# Reading a Binder Surface: PEP-CTERM Domain Protein

Let's start with the patch of the target that the binder covers. It has three parts: a helix offering small side chains, a strand that is mostly greasy but ends in an acidic residue, and loops rich in alanine and glycine. The target is a PEP-CTERM protein-sorting domain-containing protein from the PVC group of bacteria.

Target sequence: MKMSLFRSLCAAALLLVAGQANADHLSLIITGAFDGPLPGGIPKVVELYAAEDIPDLSRWAVGAANNGGGSDGFESVLAGSASAGDFMYIVSGTAEFASYFAGEIPAGSLVFDTADGTSGGAASINGDDALEVFFDSADDGTFATVGDTFGELDVDGTGQPWDYLDGWAYRKSGTAAVAGTFVLDDWTYSGVDANDGKTTNVAPNAFPIGTYNPVPEPASAALALLGVAAIGLRRRNG

The binder is a 69-residue miniprotein, and this is the first parent sequence.

Starting binder: DTEEELKEIFKDKPELAEKFLKVAKLLGPDIPVVFKDKDGDKEYEVIAKYKDGEFKLLKAEVTEKEKKK

This is the structural model for those sequences.
């Protein structure tokens, strides 16, 4: 029996993956924003995801656009490196973050701590702030290339559908970033005050930390098809 | 030794050292903590983790920020 149907599915999957990995400035994307319920509004969390290997995160920066004032540049320049599939966190209240999400932060993640967690860095967010990723395409410290965006840069998030005050927003698996473009329906929103009264990340409306996957549930089926084909060639014949 | 090295890096701001060491312990062996930011005239880039009862220093740079004139 020829496996031509499986070869066709594998070729289609490879073409899809290649189509998604076509721009350097989209190698780092935003997958979550969290406005915490503890005193001081902490932890405040920006979750990032490496869509590609990133050997030098120092070419990447993230900024918060406060209160509908539009883009005002970046506050946090990153450091280290990431492999495709890694998560990174820019955090205000990092001790609280570590405790609030104990056992849930993906292995291999980087956690970026700031000097004054409430007034510095891209995680200086209050649930109504948009976020931008910037790439230093010239490698000269200008960070002039706009990457991913969350929220509407020129709109105060208060009362908007993307409002995450005392709550969170999380990118839906299988959705891809488009540079400088926020798509409201590519995200899940907890609703305002979803975190109220919590001291750890519990149901209902738990923040789905580290669960973003650029390949949706049909991709799990595609991986199963690839695994079945590999097993069929080796284990079923052996 | 790495703990003392980290304390020396943050010697002008011991509260940063204490916070950084605490966070590294809380995050555990597979989640490095990164401090890349400004504090006064200094710029920091420090990456560490806590594994097998000790701190592992993956990167440490502290530079004096040039004053604008």
């Amino acid at each position: 029996m020829k496996m031509s149907l499986f070869r066709s599915l594998c070729a289609a999957a490879l073409l899809l993956v290649a189509g998604q990995a076509n721009a350097d400035h989209l190698s780092l994307i935003i997958t979550g924003a969290f406005d915490g319920p503890l005193p001081g509004g902490i932890p405040k969390v920006v979750e990032l995801y490496a869509a590609e290997d990133i050997p030098d995160l120092s070419r990447w920066a993230v900024g918060a656009a406060n209160n509908g004032g539009g883009s005002d540049g970046f506050e946090s320049v990153l450091a280290g490196s990431a492999s495709a599939g890694d998560f990174m966190y820019i955090v205000s209240g990092t001790a609280e973050f570590a405790s609030y999400f104990a056992g849930e932060i993906p292995a291999g993640s980087l956690v970026f701590d700031t000097a004054d967690g409430t007034s510095g860095g891209a995680a200086s967010i209050n649930g109504d702030d948009a976020l931008e990723v910037f790439f230093d395409s010239a490698d000269d410290g200008t960070f002039a290339t706009v990457g991913d965006t969350f929220g509407e840069l020129d709109v105060d998030g208060t009362g908007q559908p993307w409002d995450y005050l005392d709550g969170w927003a999380y990118r839906k698996s299988g959705t891809a970033a488009v540079a400088g473009t926020f798509v409201l329906d590519d995200w899940t929103y907890s609703g305002v005050d979803a975190n109220d009264g919590k001291t750890t990340n519990v149901a209902p409306n738990a923040f789905p930390i580290g669960t973003y996957n650029p390949v949706p549930e049909p991709a799990s089926a595609a991986l199963a098809l690839l695994g079945v084909a590999a097993i069929g060639l080796r284990r079923r014949n052996g | 030794d790495t703990e003392e090295e980290l304390k020396e890096i943050f010697k002008d701001k011991p509260e940063l050292a204490e916070k950084f060491l605490k966070v590294a312990k809380l995050l555990g062996p597979d989640i490095p903590v990164v401090f890349k930011d400004k504090d006064g005239d200094k710029e920091y880039e420090v990456i560490a983790k806590y594994k097998d009862g000790e701190f592992k220093l993956l990167k440490a740079e502290v530079t004096e920020k040039e004053k604008k004139k």

All structures and binding outcomes here are computed; nothing has been measured in the lab.

In the starting model, the binder's second helix lies over the target's helix, with Val23 against Thr94 and Ala95, and Leu26 and Leu27 reaching Ala98. Lys19, on the same helix, forms a salt bridge with the target's Asp113. The binder's first strand, residues 32 to 37, runs along target residues 110 to 113, and the two backbones hydrogen-bond. Glu45, on the second strand, rests against Ala79. Each mutant below is compared with the parent sequence of the moment.

## 1. V23I and D37V

With V23I on helix 2 and D37V at the end of strand 1, the binder is predicted to bind the target as before, so the parent sequence stays. Ile23 keeps Val23's contacts with Thr94 and Ala95. At 37, the aspartate side chain hydrogen-bonds to the backbone of Ala115; valine cannot, and only brushes Asp116 and Thr118. Nearby, Leu27 gains Phe97 while Leu26 loses Ala98. Presumably the swap at 23 is quiet because both side chains are nonpolar and similar in size.

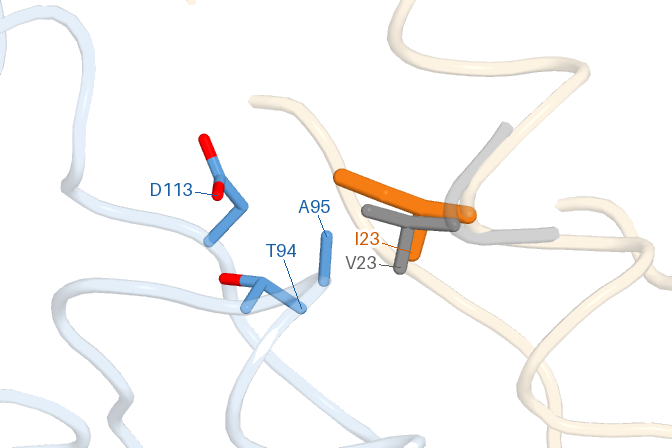
Close-up of V23I, with the old side chain in gray, the new one in orange and target residues Thr94, Ala95 and Asp113 in blue. Only one of the repeated predictions is pictured each time, with dashes for its possible hydrogen bonds; a bond that most other predictions lack is treated as absent in the text.

## 2. P32A and V33L

What P32A and V33L do together, basically, is boost predicted binding, and this mutant becomes the parent sequence. Both sit at the start of strand 1. Pro32 touches Leu110 and shares a backbone hydrogen bond with Val111. Ala32 gives up the Leu110 contact, but its backbone now bonds with both Ser109 and Val111. Val33 has only marginal contact with Val111 and Asp113, whereas Leu33 sits firmly against Val111. A likely reason is leucine's larger nonpolar surface beside a nonpolar valine, though the two mutations are not separated.

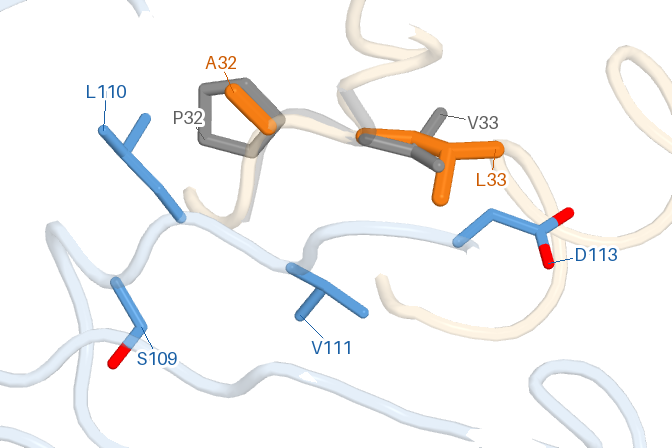
Close-up of P32A and V33L, with target residues Ser109, Leu110, Val111 and Asp113.

## 3. T2A, D37F and A48G

Applied to this binder, T2A, D37F and A48G are together predicted to be beneficial for binding the target, and they are carried forward. Positions 2, on helix 1, and 48, on strand 2, have no steady target contact before or after. In this parent sequence Asp37 hydrogen-bonds to Thr118; Phe37 loses that and settles on nothing in particular. Meanwhile Phe35 gains contact with Asp113, and Asp30 loses Ala107. The contacts don't really explain the gain, and we can't say which mutation earns it.

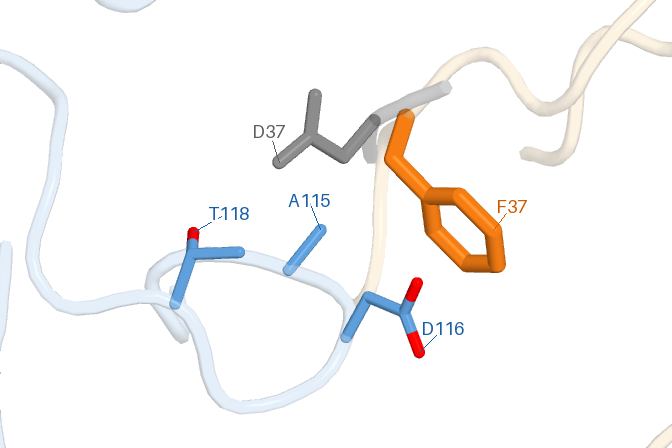
Close-up of D37F, with target residues Ala115, Asp116 and Thr118.

## 4. L33A and K36R

The binder with L33A and K36R is predicted to underperform the parent sequence, so it is set aside. Both positions are on strand 1. Leu33 covers Val111, while Ala33 hardly reaches it. Lys36 lies along Val77 and Leu78; Arg36 keeps Val77, adds a side-chain hydrogen bond to its backbone, and loses Leu78. Val23 also lets go of Ala95. The shortfall may come from alanine being too small to cover Val111, but arginine's share is unknown.

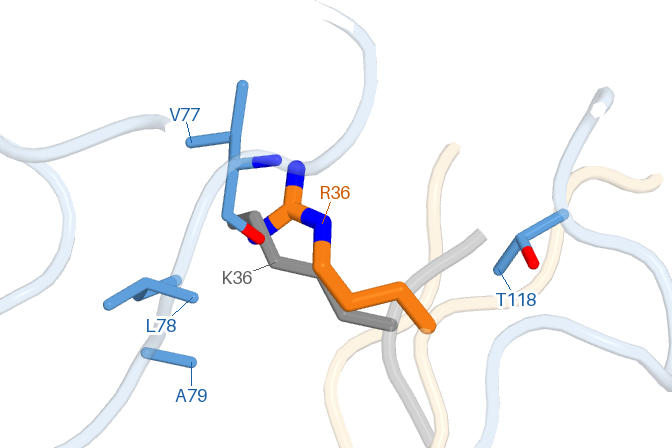
Close-up of K36R, with target residues Val77, Leu78, Ala79 and Thr118.

## 5. V23T and A32S

Predicted affinity of the binder for the target following V23T and A32S, with the parent sequence as reference, is maintained; the parent stays. Thr23, on helix 2, still meets Thr94 but no longer Ala95. Ser32 keeps the backbone hydrogen bonds with Ser109 and Val111 and adds contact with Leu110. Leu33, however, drops its contact with Val111. Perhaps the result holds because both new side chains are small and the backbone pairing at 32 survives.

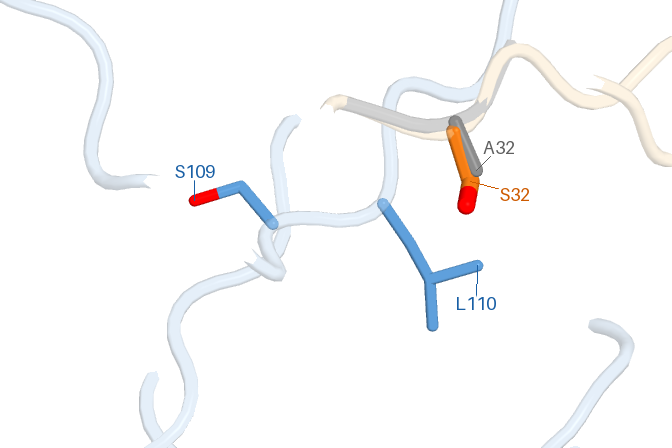
Close-up of A32S, with target residues Ser109 and Leu110.

## 6. K19P, L27G and I47Y

The K19P, L27G and I47Y mutant is a clear drop: it is predicted to bind the target far worse. The parent sequence stays. Before the change, Lys19 pairs with Asp113, Leu27 covers Phe97, Ala98 and Val111, and Ile47, on strand 2, lies at the edge of Ala79 and Gly80. Afterward the model gives no dependable placement, so new contacts can't be read. Proline and glycine both tend to disturb helices, and here they land in the same one, which is a plausible cause.

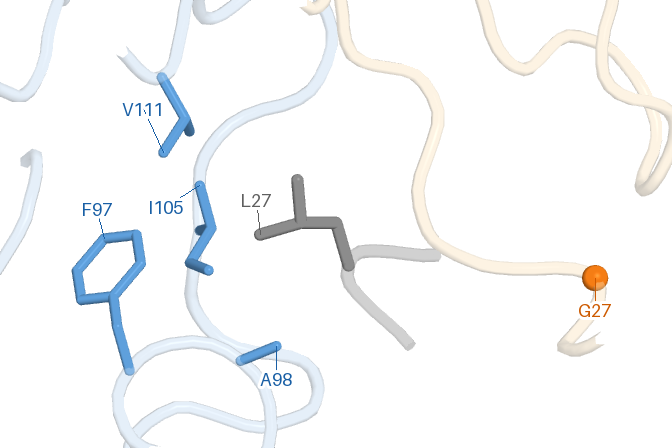
Close-up of L27G, laid onto the earlier design's pose, with target residues Phe97, Ala98, Ile105 and Val111.

## 7. L16E and E45Q

With L16E on helix 2 and E45Q on strand 2, the binder is expected to bind the target as before, and the parent sequence is kept. Leu16 has only a marginal contact with Asp116, and Glu16 has none. Gln45 rests against Ala79 just as Glu45 does, although Lys36 loses Leu78. Since glutamine is close to glutamate in size but uncharged, the charge at 45 seems to matter little.

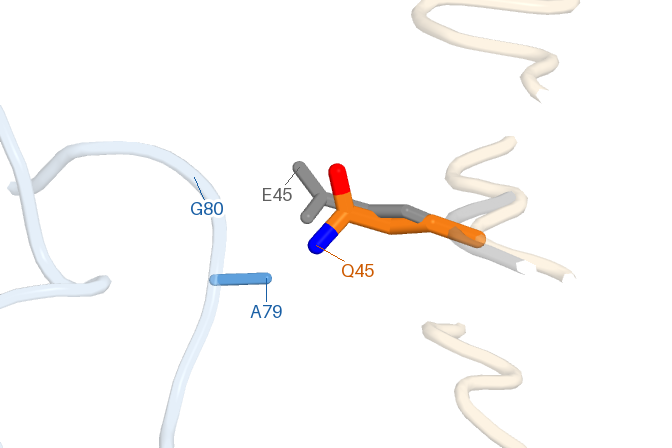
Close-up of E45Q, with target residues Ala79 and Gly80.

## 8. L16R, K19H and I31V

What L16R, K19H and I31V do, basically, is leave predicted binding as it was, so the parent sequence doesn't change. Arg16 gains a side-chain hydrogen bond to the backbone of Asp116 and touches Gly117. His19 gives up the salt bridge with Asp113 and leans on Thr118 instead. Val31, in the loop before strand 1, keeps Ile31's contacts with Ile105 and Ser109. The gain at 16 may offset the loss at 19, but nothing here separates them.

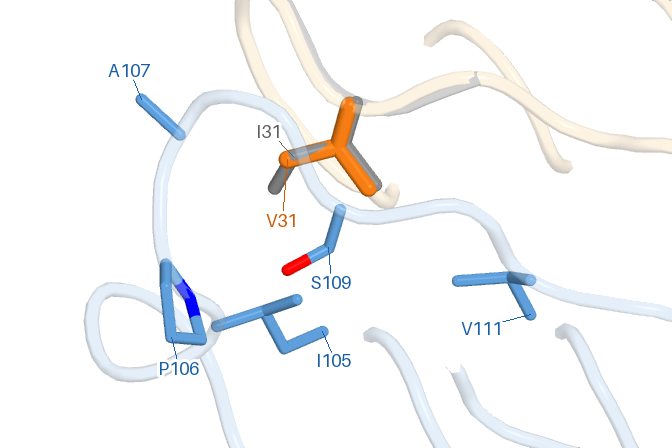
Close-up of I31V, with target residues Ile105, Pro106, Ala107, Ser109 and Val111.

## 9. V34T and E45A

Applied to this binder, V34T and E45A are predicted to be detrimental to binding the target, and neither is kept. Val34, mid-strand, touches Leu110 and Phe112 while its backbone bonds with Val111 and Asp113. Thr34 preserves that backbone pairing and Phe112, but loses Leu110. Ala45 is left with only slight contact with Ala79. Threonine's polar group probably suits this greasy stretch less well than valine, though E45A may share the blame.

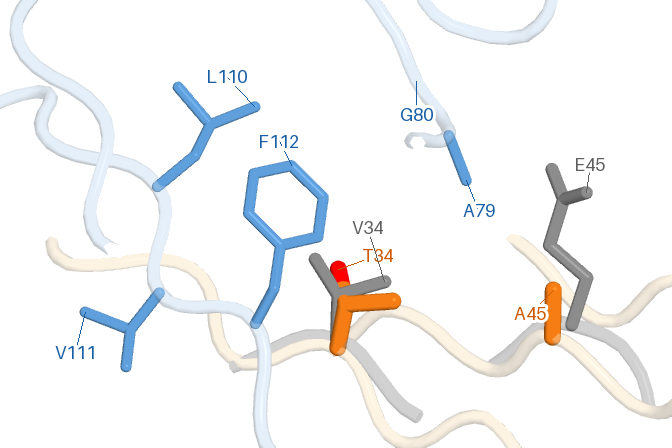
Close-up of V34T and E45A, with target residues Ala79, Gly80, Leu110, Val111 and Phe112.

## 10. I31F and L33I

The binder with I31F and L33I is predicted to fall far short of the parent sequence, which therefore stays. Curiously, the contacts look richer. Phe31 keeps Ile105 and Ser109 and adds Pro106 and Ala107; Ile33 still covers Val111; Asp30 picks up Ala107. Only Lys36's contact with Leu78 disappears. So the contacts don't explain the size of this drop, and it's a good reminder that counting neighbors isn't enough.

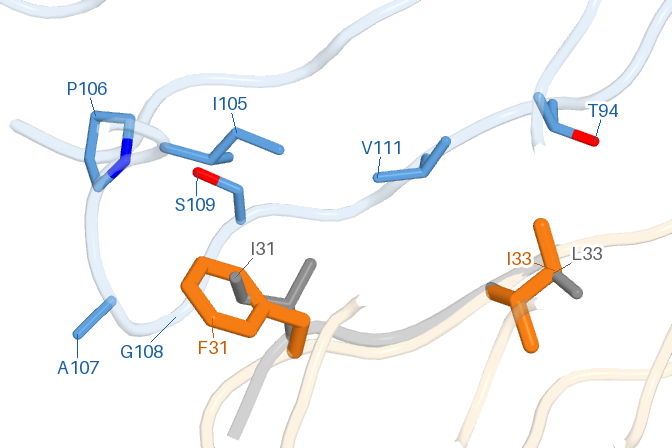
Close-up of I31F and L33I, with target residues Thr94, Ile105, Pro106, Ala107, Gly108, Ser109 and Val111.

## 11. K36I, E45Y and I47G

Predicted affinity of the binder for the target following K36I, E45Y and I47G, with the parent sequence as reference, decreases; the parent is retained. Ile36 trades Val77 for Phe112, keeps Leu78, and forms a backbone hydrogen bond with Asp113. Tyr45 stays on Ala79 and adds a side-chain hydrogen bond to the backbone of Gly80. Gly47 loses Ile47's slight contact with Ala79 and Gly80. These contacts don't account for the decrease; glycine's flexibility within a strand is one possible factor.

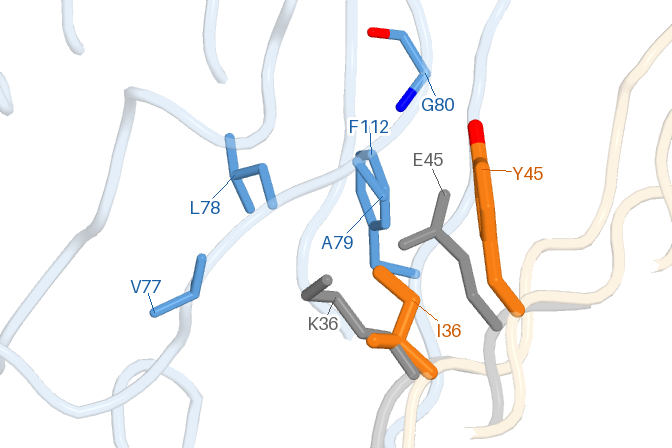
Close-up of K36I and E45Y, with target residues Val77, Leu78, Ala79, Gly80 and Phe112.

## 12. L26M, L27M and F35Y

The L26M, L27M and F35Y mutant is no gain, no loss in predicted binding, and the parent sequence stands. Met26 holds Ala95 and adds Ala98. Met27 keeps Phe97, Ala98 and Val111 and adds Thr94. Tyr35, on strand 1, remains against Asp113, and Leu33 gains Thr94, but Lys19 loses its salt bridge with Asp113. Methionine is nonpolar and about as large as leucine, which may be why the helix tolerates it.

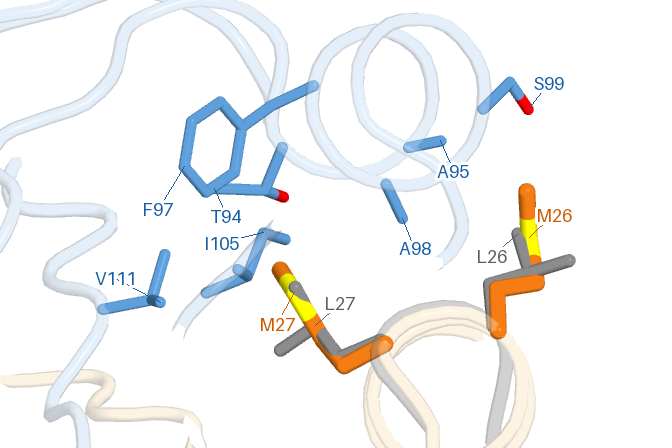
Close-up of L27M and L26M, with target residues Thr94, Ala95, Phe97, Ala98, Ser99, Ile105 and Val111.

## 13. L27A and E45D

With L27A on helix 2 and E45D on strand 2, the binder is again predicted to bind about as well as the parent sequence, which stays in place. Ala27 gives up Leu27's firm contacts, leaving slight ones with Ala98 and Ile105. Asp45, one carbon shorter than glutamate, only just reaches Ala79. Leu26 loses Ala95, while Ile31 gains Pro106. On contacts alone we'd expect a cost, and they don't explain why none is predicted.

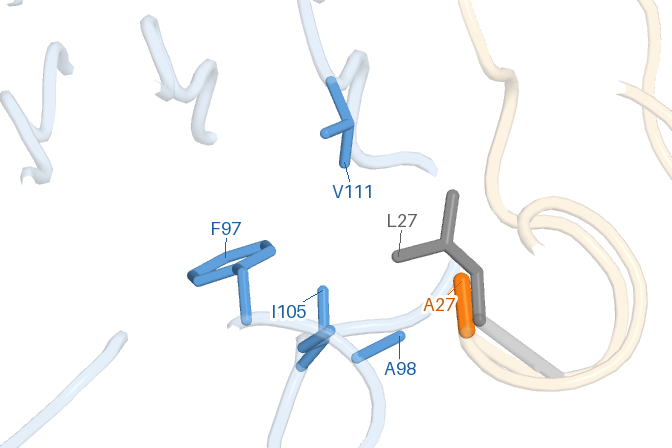
Close-up of L27A, with target residues Phe97, Ala98, Ile105 and Val111.

## 14. L26W and E45G

What L26W and E45G do, basically, is reduce predicted binding, so the parent sequence remains. Trp26 still sits against Ala95, as Leu26 does, and gains no other steady contact. Gly45 has no side chain to place on Ala79, so that contact is gone. Val34 adds side-chain contact with Val111. Tryptophan's bulk may be a poor match for a small alanine, but the loss at 45 could matter as well.

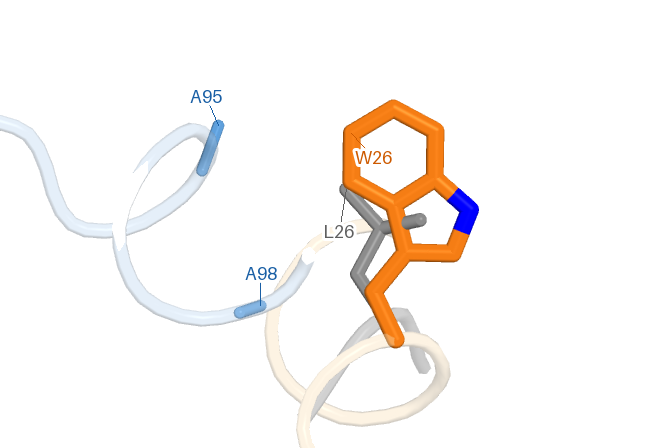
Close-up of L26W, with target residues Ala95 and Ala98.

## 15. L16M, L26N and L33F

Applied to this binder, L16M, L26N and L33F are predicted to be detrimental to binding the target, and the parent sequence is kept. Met16 loses the marginal touch on Asp116. Asn26 trades Ala95 for a faint contact with Ala98. Phe33 leaves Val111 for Thr94 and Asp113. Around them, Val23 loses both Thr94 and Ala95, and Lys36 swaps its contact with Val77's side chain for a hydrogen bond to that residue's backbone. A polar asparagine facing alanines is one likely weakness.

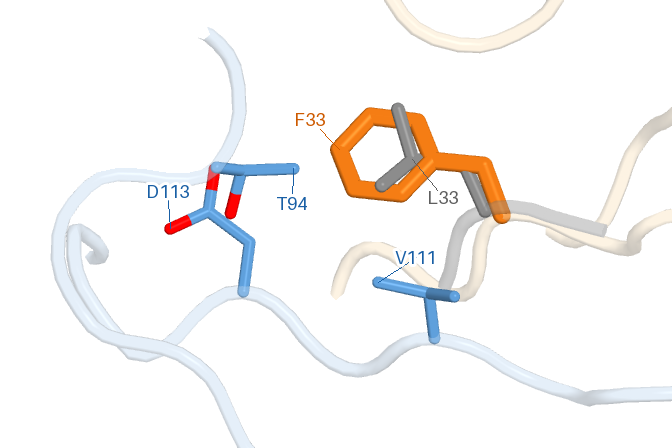
Close-up of L33F, with target residues Thr94, Val111 and Asp113.

## 16. L16S, A32M and F35T

The binder with L16S, A32M and F35T is predicted to underperform the parent sequence, and it is not adopted. Ser16 has no steady contact. Met32 keeps the backbone hydrogen bonds with Ser109 and Val111 and adds Gly108 and Leu110. Thr35 makes only slight contact with Asp113, where Phe35 sits firmly, and Lys36 loses Val77 and Leu78. The smaller threonine probably covers less of the target than the aromatic ring, though the three mutations can't be untangled.

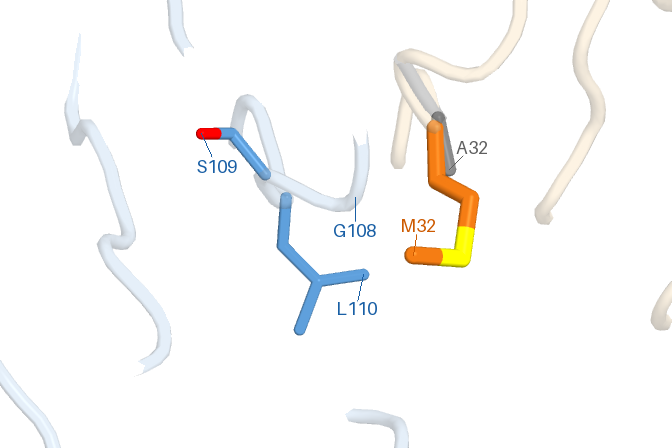
Close-up of A32M, with target residues Gly108, Ser109 and Leu110.

## What this target wants

The overall best is the mutant from the third round, carrying T2A, P32A, V33L, D37F and A48G. It is predicted to bind far better than the starting binder.

Final binder: DAEEELKEIFKDKPELAEKFLKVAKLLGPDIALVFKFKDGDKEYEVIGKYKDGEFKLLKAEVTEKEKKK

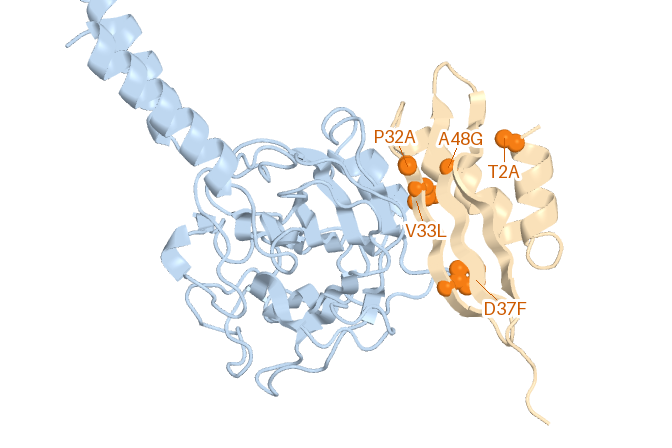
The whole final complex, with the target in pale blue, the binder in pale orange, and the side chains that differ from the start shown as orange spheres.

So what do the predictions favor? On the first strand, keep the backbone paired with target residues 109 to 113. Use a small residue at 32: alanine and serine both hold up, while methionine appears only in a weaker mutant. Leucine at 33 is the best choice seen against Val111; alanine, isoleucine and phenylalanine all come with losses, always alongside other changes. Valine at 34 looks preferable to threonine, and an aromatic at 35 preferable to threonine beside Asp113. Lysine at 36 is the safe choice, since arginine and isoleucine both appear in weaker mutants.

On the helix, position 23 accepts valine, isoleucine or threonine against Thr94 and Ala95. Position 26 favors a flexible nonpolar side chain, leucine or methionine, over tryptophan or asparagine. Position 27 tolerates methionine and even alanine, but glycine there, together with proline at 19, accompanies a collapse. The salt bridge from Lys19 to Asp113 seems useful rather than essential, since histidine is tolerated when Arg16 comes with it.

In the loop, isoleucine or valine suits position 31, while phenylalanine is a risk. At 45, glutamate, glutamine and aspartate all pass beside Ala79; alanine and glycine do not, though each arrives with another suspect change. The gain that came with Phe37 remains unexplained, so treat it as an observation rather than a rule.